Target, an ImmA/IrrE family metallo-endopeptidase from the Bacillus cereus group: MGVKIRDYVMSEKSKQCISLLEDTLERLMDFPQLKQYVGDLLSIEIVENDETDTVAGRYTPARSVIKLYINQLENDATFVYVFLHEFAHHVVHMRVGLDPKYDSVKQNRAFVKEELRAESLARVLAKKLFSDVKDMAEYLKATKSNWKVLRSLWKGDTIPSYNYTYEWKVTFSSDQCRQLALAA

Starting minibinder, 72 residues: SRRRFIELLRELARAAAENDNGAIEAIIAILENFVPDYPEYIEILYSAYLDSPEKLKREAEEIIEALEEEER

This is the structural model for those sequences.
Amino acid sequence: MGVKIRDYVMSEKSKQCISLLEDTLERLMDFPQLKQYVGDLLSIEIVENDETDTVAGRYTPARSVIKLYINQLENDATFVYVFLHEFAHHVVHMRVGLDPKYDSVKQNRAFVKEELRAESLARVLAKKLFSDVKDMAEYLKATKSNWKVLRSLWKGDTIPSYNYTYEWKVTFSSDQCRQLALAA
Amino acid sequence: SRRRFIELLRELARAAAENDNGAIEAIIAILENFVPDYPEYIEILYSAYLDSPEKLKREAEEIIEALEEEER
């Protein structure tokens, strides 16, 4: 396994998360279609953030680095799914790149499109490869609203969940997805 | 964009029949632009791609048939 896992927390929880992450990576490596993308990651960093921060994961495209903020990740299903979401950003980025064009409308659509692509792939991976992770099916059901909000934003439709402000629950996402949810 | 999506699915099915993994990846990369319009179909294709080229071909062809019937 070529990707480097860096533990910046050095706790019992971080050791357990790393063990789970290693199992997760092994399952992805069983698929030739995914193996190269695991190898293309520079590193996966196990970190913590301030308790008032709600960011649970981050992918940095320029460096091919995934950060997992384990103090925001309460159980195995959440940990695995947030990793899969950031990994999905990495896969999509390696295939198509980020749309660099920004204006008020196109910026929002490019962001929503990227998040929709990442969520679509992440949900397939979670259902197909990680359905045995405790509470994964319940987690996927509970978070389906995030996907519906993103799709409604793409279409320009109004749906009940994004008519309210920051208060709709974004349980995890990239910084860009979180910022879109705050603006809604 | 429906016609474009169908054309890409036909190219995907051909690439899958030939076991051309490079072409499959290239076509999937283009198809990812259609996630907002056809999210359920893209999920079917991702799942089939992880299974086998044979299943990928079959699912792509079934989606084409479904889309062509909707035109009627």
């Amino acid at each position: 396994m070529g990707v480097k896992i860096r533990d910046y927390v050095m706790s019992e929880k971080s050791k357990q998360c790393i063990s789970l992450l290693e199992d997760t990576l092994e399952r992805l490596m069983d698929f030739p279609q995914l193996k190269q993308y695991v190898g293309d990651l520079l590193s996966i960093e196990i970190v913590e953030n301030d308790e008032t921060d709600t960011v649970a994961g981050r992918y940095t495209p320029a460096r091919s680095v995934i950060k997992l903020y384990i103090n925001q990740l309460e159980n195995d299903a959440t940990f695995v799914y947030v990793f899969l979401h950031e990994f999905a950003h990495h896969v999509v980025h390696m295939r198509v790149g980020l749309d660099p064009k920004y204006d008020s409308v196109k910026q929002n659509r490019a962001f929503v499109k990227e998040e929709l692509r990442a969520e679509s792939l992440a949900r397939v991976l979670a259902k197909k490869l990680f359905s045995d992770v405790k509470d994964m099916a319940e987690y996927l059901k509970a978070t389906k609203s995030n996907w519906k909000v993103l799709r409604s934003l793409w279409k320009g439709d109004t749906i009940p969940s994004y008519n309210y402000t920051y208060e709709w629950k974004v349980t995890f996402s990239s910084d860009q997805c979180r910022q879109l949810a705050l603006a809604a | 964009s429906r016609r474009r999506f169908i054309e890409l699915l036909r190219e995907l099915a051909r690439a899958a029949a030939e076991n051309d993994n490079g072409a499959i990846e290239a076509i999937i990369a283009i198809l990812e632009n259609f996630v907002p319009d056809y999210p359920e179909y893209i999920e079917i294709l991702y799942s089939a791609y992880l299974d086998s080229p044979e299943k990928l071909k079959r699912e792509a062809e079934e989606i084409i048939e479904a889309l062509e019937e909707e035109e009627r």

The site on the target is mostly helical. It combines basic residues (R95, K113, R117, K128, R151) with nonpolar ones (L116, L121, V124, W147, W154) and a loop carrying F31, Q33 and L34. The binder meets it with its second and third helices.

All structures and binding outcomes here are computed predictions, not observations. Each candidate is compared with the parent sequence, the best design up to that point. Changed positions always belong to the binder.

## Candidate 1

What is your best estimate: does E to F at position 25, with D to G at 51, strengthen, weaken or preserve binding?

Prediction: Weakens it greatly. In the parent, E25 hydrogen-bonds to target Y37 and forms a salt bridge with target R95, while D51 pairs with target K128. The candidate cannot be placed reliably on the target. Losing both acids may explain this, though their effects cannot be separated.

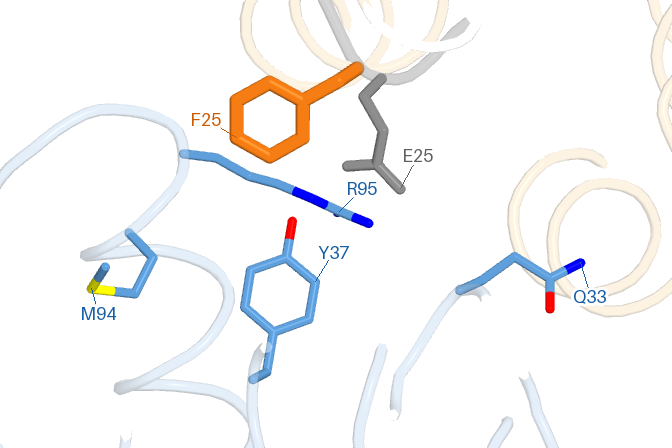
E to F at 25, with the old side chain gray, the new one orange, and target Q33, Y37 and R95 blue. In every panel, a dashed line is a polar contact in that particular model; the description keeps to bonds found in a majority of the models.

## Candidate 2

Would E to K at position 25, with V to A at 35, be preferred over the parent sequence?

Prediction: No, the parent is expected to bind better. K25 gives up the bonds to target Y37 and R95, and the smaller A35 reaches target R117 but no longer L116. Either loss could matter, despite a new hydrogen bond from the binder's P36 backbone to target R151.

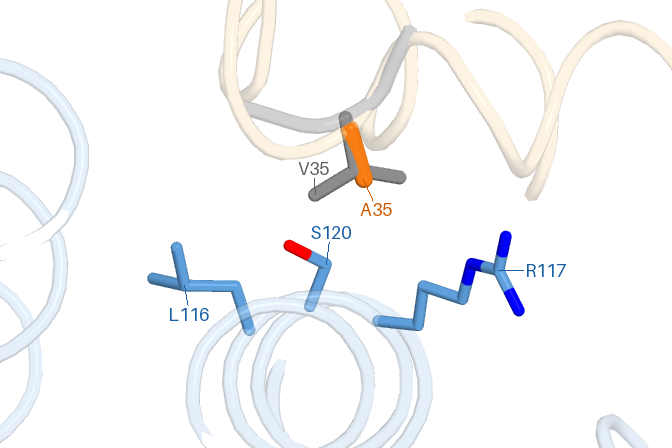
V to A at 35, beside target L116, R117 and S120.

## Candidate 3

What is the expected binding outcome of D to E at position 37?

Prediction: Probably unchanged binding. D37 only grazes target R151 and W154, and E37 grazes just R151. Lengthening a peripheral acid seems to matter little, and the parent stays.

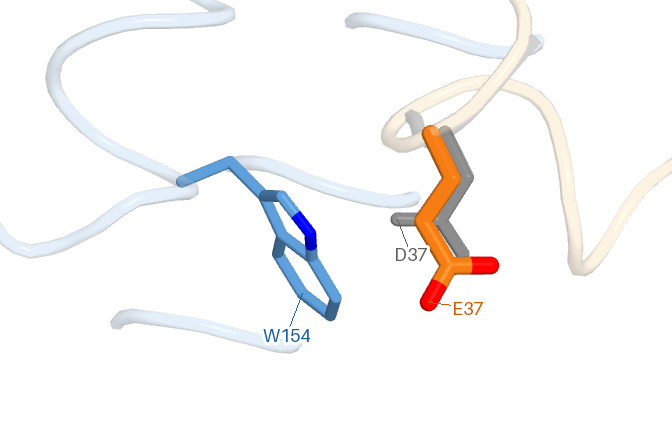
D to E at 37, near target W154.

## Candidate 4

With P to L at position 36, would you call the result a stronger or weaker binder?

Prediction: Much weaker, as modelled. P36, near the end of helix 2, rests against target L116 and W154. With leucine, no dependable bound arrangement emerges, suggesting that proline's compact ring or its backbone constraint matters.

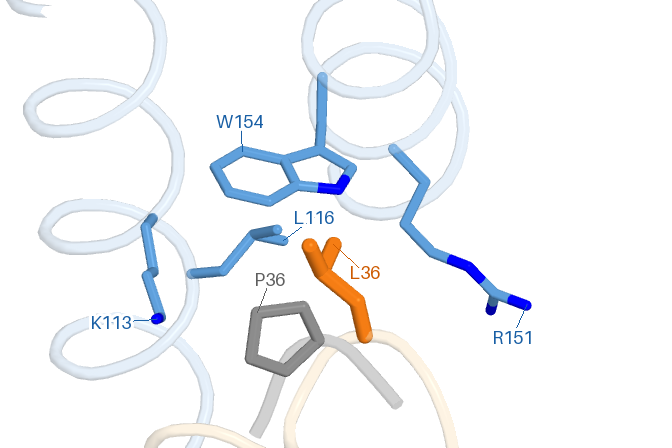
P to L at 36, among target K113, L116 and W154.

## Candidate 5

Does E to D at position 40 leave binding intact?

Prediction: Yes, predicted binding is essentially untouched. The shorter acid loses the salt bridge to target R151, while the binder's L50 backbone gains a hydrogen bond to target Q33. That bridge appears dispensable, but the change is not kept.

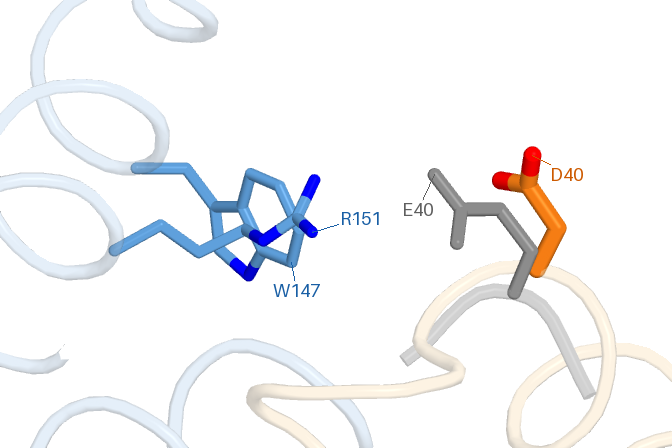
E to D at 40, beside target W147 and R151.

## Candidate 6

Would you estimate that V to A at position 35, with E to Y at 43, strengthens, weakens or preserves binding?

Prediction: Weakens it sharply, by this estimate. The parent's V35 lies against target L116 and R117, and its E43 against target V124. The candidate's placement is too uncertain to show whether lost packing, added aromatic bulk or lost charge is responsible.

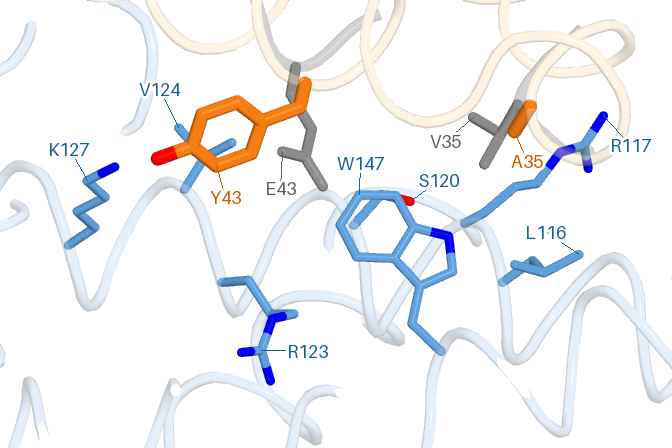
V to A at 35 and E to Y at 43, with target L116, R117 and V124.

## Candidate 7

Would P to W at position 36 be preferred for engaging the target?

Prediction: No, the parent is computed to bind far better. Replacing the proline that meets target L116 and W154 again leaves no trustworthy complex. Two larger hydrophobic residues now fare poorly here, so shape probably counts for more than nonpolar surface.

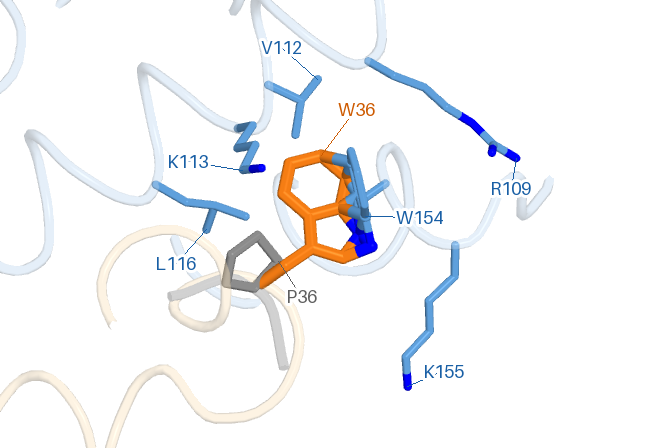
P to W at 36, among target K113, L116 and W154.

## Candidate 8

What outcome do you expect from N to D at position 33, with I to M at 42?

Prediction: Probably improved binding. N33 hydrogen-bonds to target K113, whereas the similarly sized but charged D33 forms salt bridges with target K113 and R117. Position 42 only brushes target S120 either way. Binder E32 also gains packing against target V92, R95 and V96, while binder V35 loses target L116. The new charge is a plausible cause, though it is not tested alone. Both changes enter the parent sequence.

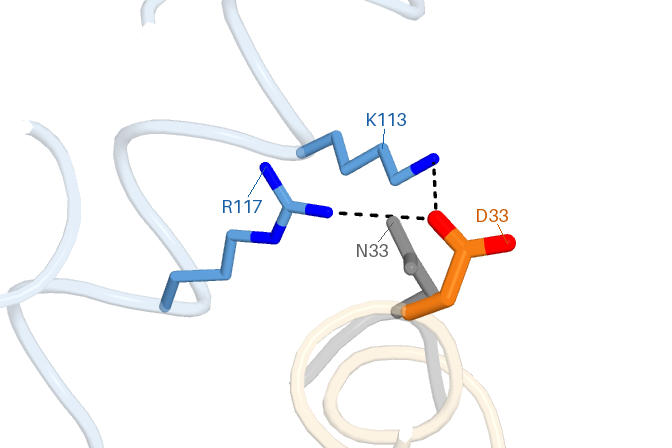
N to D at 33, beside target K113 and R117.

## Candidate 9

Would A to S at position 29, with F to Y at 34, make a stronger or weaker binder?

Prediction: Much weaker, as computed. A29 sits against target R95, while the more polar S29 only skims target R95 and V96. Binder I28 and E32 lose packing with target R95 and V92, respectively. Neither residue at 34 holds a target contact, but an effect through the binder's fold remains possible.

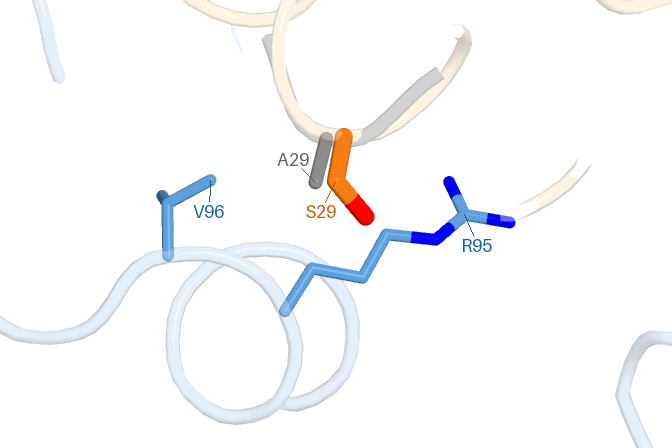
A to S at 29, near target R95 and V96.

## Candidate 10

Does D to Q at position 51 leave binding intact?

Prediction: No, it severely impairs predicted binding. Neutral glutamine loses the salt bridge with target K128 and finds no lasting partner. Binder L50 also loses target F31, and packing by binder I28 and E32 loosens. The charge pair probably anchors this end of helix 3.

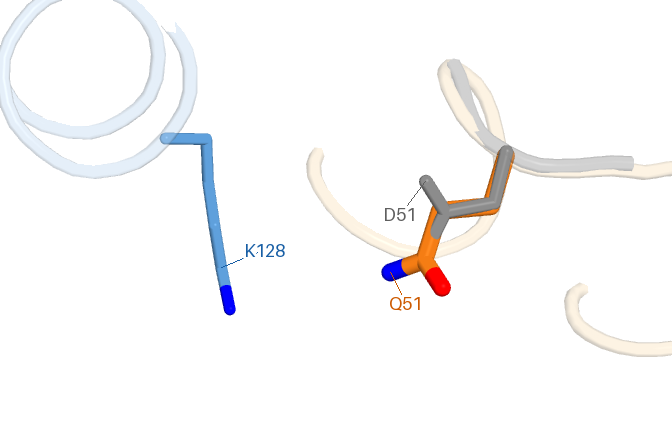
D to Q at 51, beside target K128.

## Candidate 11

By your estimate, does P to I at position 39 strengthen, weaken or preserve binding?

Prediction: Strengthens it, by this estimate. Both residues lie against target W147 and R151, and binder E43 loses a salt bridge to target K127, so the contacts do not explain the gain. Isoleucine may fit that surface more snugly. The change joins the parent sequence.

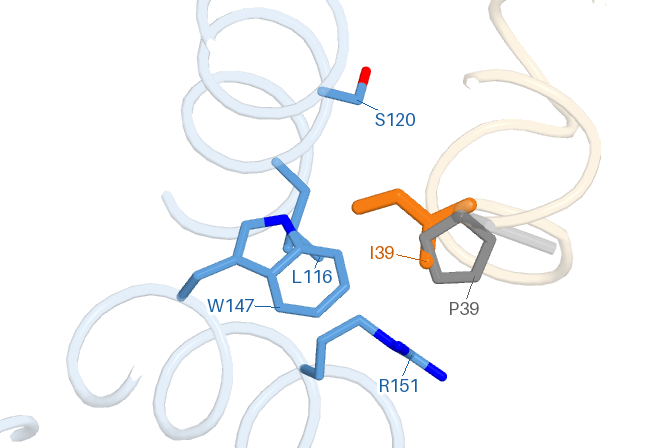
P to I at 39, among target L116, W147 and R151.

## Candidate 12

Would E to L at position 25, with I to V at 28, be preferred over the parent sequence?

Prediction: No, the parent is predicted to bind far better. V28 keeps isoleucine's contact with target R95, but L25 loses the salt bridge to that arginine and the hydrogen bond to target Y37. The missing acid is a reasonable suspect, although valine may contribute.

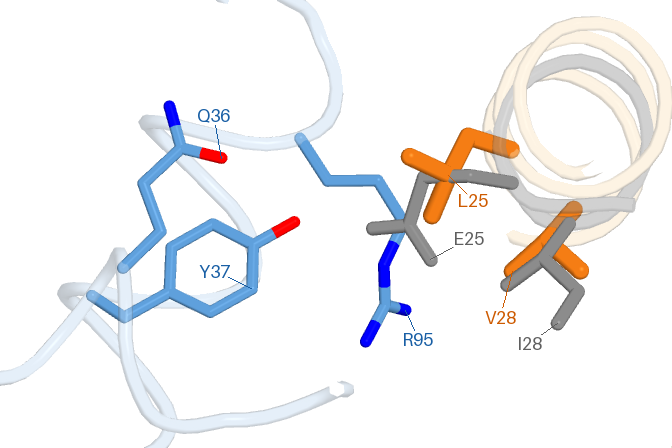
E to L at 25 and I to V at 28, with target Q36, Y37 and R95.

## Candidate 13

What is the expected binding outcome of L to D at position 50?

Prediction: Probably greatly diminished binding. L50 nestles among target F31, Q33, L34 and K128, and the aspartate candidate finds no convincing placement. A short, charged side chain is likely costly to bury in this partly hydrophobic patch.

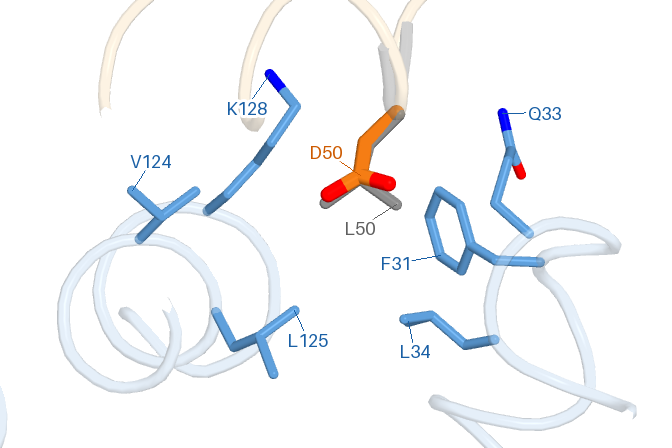
L to D at 50, laid onto the parent's pose, among target F31, Q33, L34 and K128.

## Candidate 14

With I to L at position 28, is the result a stronger or weaker binder?

Prediction: Weaker, as modelled. Both isomers lean on target R95, so the contacts leave this unexplained. Their different branching may affect the fit.

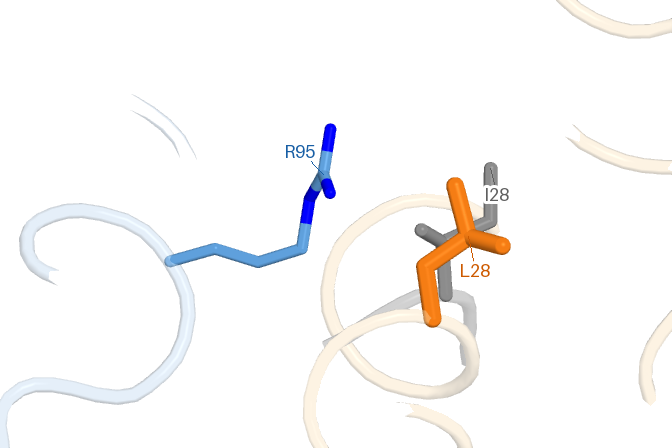
I to L at 28, beside target R95.

## Candidate 15

Does Y to I at position 46, with Y to L at 49, leave binding intact?

Prediction: No, modelled binding falls steeply. The parent's Y46 covers target S120, L121 and V124, while its Y49 meets target Q33 through packing and a backbone hydrogen bond. The candidate has no reliable bound position. Smaller aliphatic residues may not replace these broad rings, but neither change is isolated.

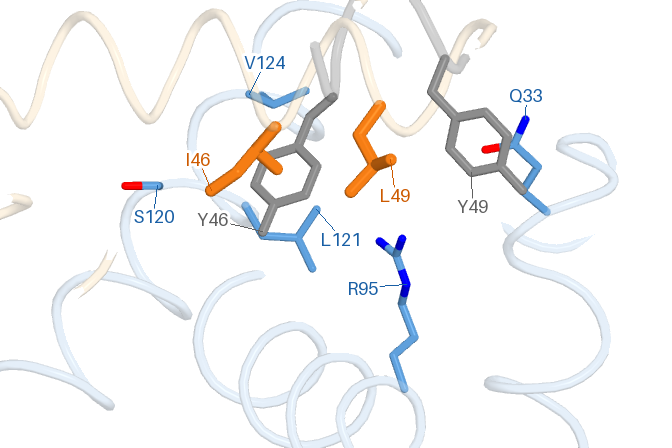
Y to I at 46 and Y to L at 49, with target Q33, S120, L121 and V124.

## Candidate 16

Would you estimate that E to Q at position 25, with E to P at 40, strengthens, weakens or preserves binding?

Prediction: Weakens it greatly, by this estimate. Q25 makes only glancing contact with target Q36 and Y37, and the salt bridges to target R95 and R151 disappear. Candidate 5 tolerates losing the latter, so reduced negative charge or proline's strain on helix 3 seems a likelier cause.

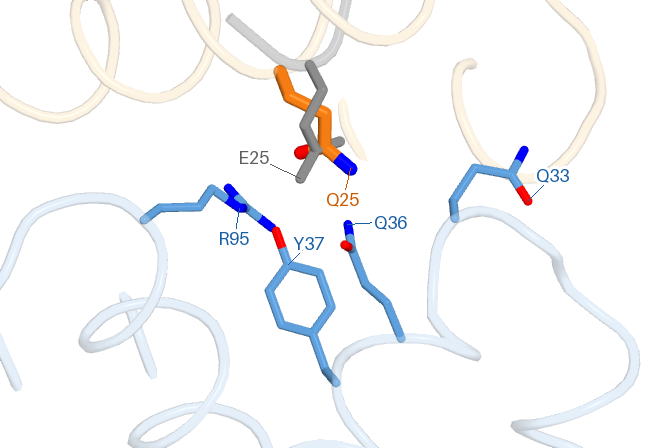
E to Q at 25, near target Q36, Y37 and R95.

## Candidate 17

Would P to L at position 36, with Y to R at 46, be preferred for engaging the target?

Prediction: No, the parent is expected to bind far better. L36 adds target L116 to proline's contacts, and R46 hydrogen-bonds to target S120 and the R117 backbone while retaining target L121 and V124. However, binder D37 loses its hydrogen bond to target W154, and binder I39 and E40 lose target R151. Leucine may displace this region, consistent with candidate 4, while arginine's share is unknown.

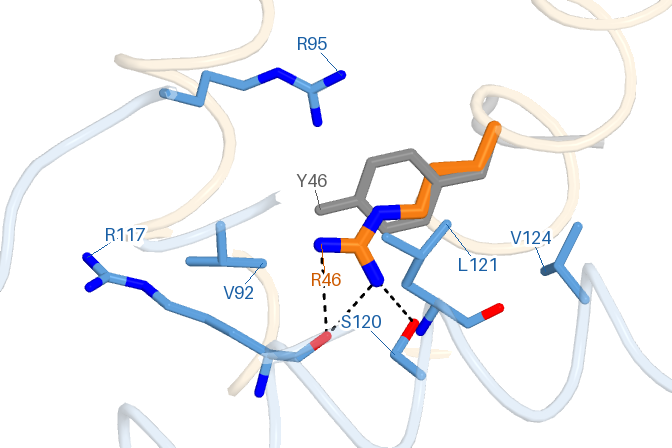
Y to R at 46, among target R117, S120, L121 and V124.

## Candidate 18

What binding outcome do you expect from E to D at position 25?

Prediction: Probably unchanged binding. D25 loses the bonds to target Y37 and R95, and binder I28 slips off that arginine, so the contacts do not explain the tolerance. Negative charge may matter more here than exact pairing. The parent stays.

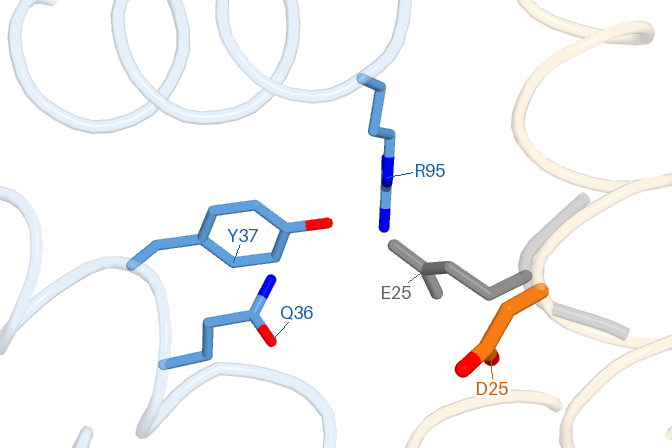
E to D at 25, near target Q36, Y37 and R95.

## What the target asks of a binder

The best design overall is candidate 11: SRRRFIELLRELARAAAENDNGAIEAIIAILEDFVPDYIEYMEILYSAYLDSPEKLKREAEEIIEALEEEER

It carries N to D at 33, I to M at 42 and P to I at 39. Its interface is modelled with confidence, and it is predicted to bind far better than the starting design.

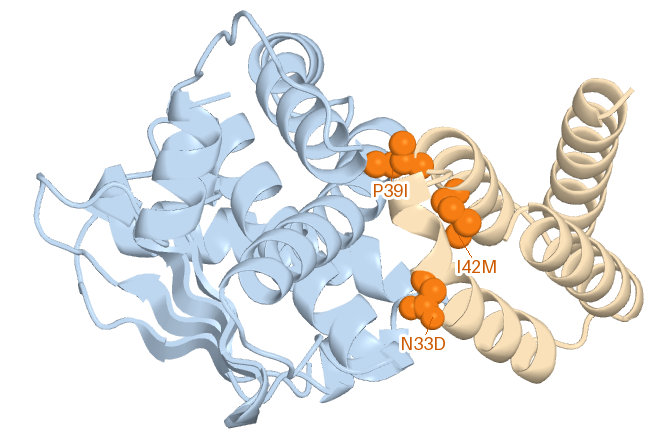
The final complex, with the target pale blue, the binder pale orange and the changed side chains as orange spheres.

The predictions favor acids facing the target's basic residues. The clearest case is binder D51 opposite target K128. Binder D33 beside target R117 and either acid at 25 also appear favorable, though that evidence rests largely on paired changes. Positions 37 and 40 accept either acid.

For packing, they favor a hydrophobic leucine at 50 against the target loop, proline at 36 against target W154, isoleucine at 39 against target W147, and isoleucine over leucine at 28. Paired changes more tentatively support keeping binder A29, V35, E43, Y46 and Y49. The predictions argue against bulky residues at 36, aspartate at 50, and removing the negative charge at 51 or, probably, 25.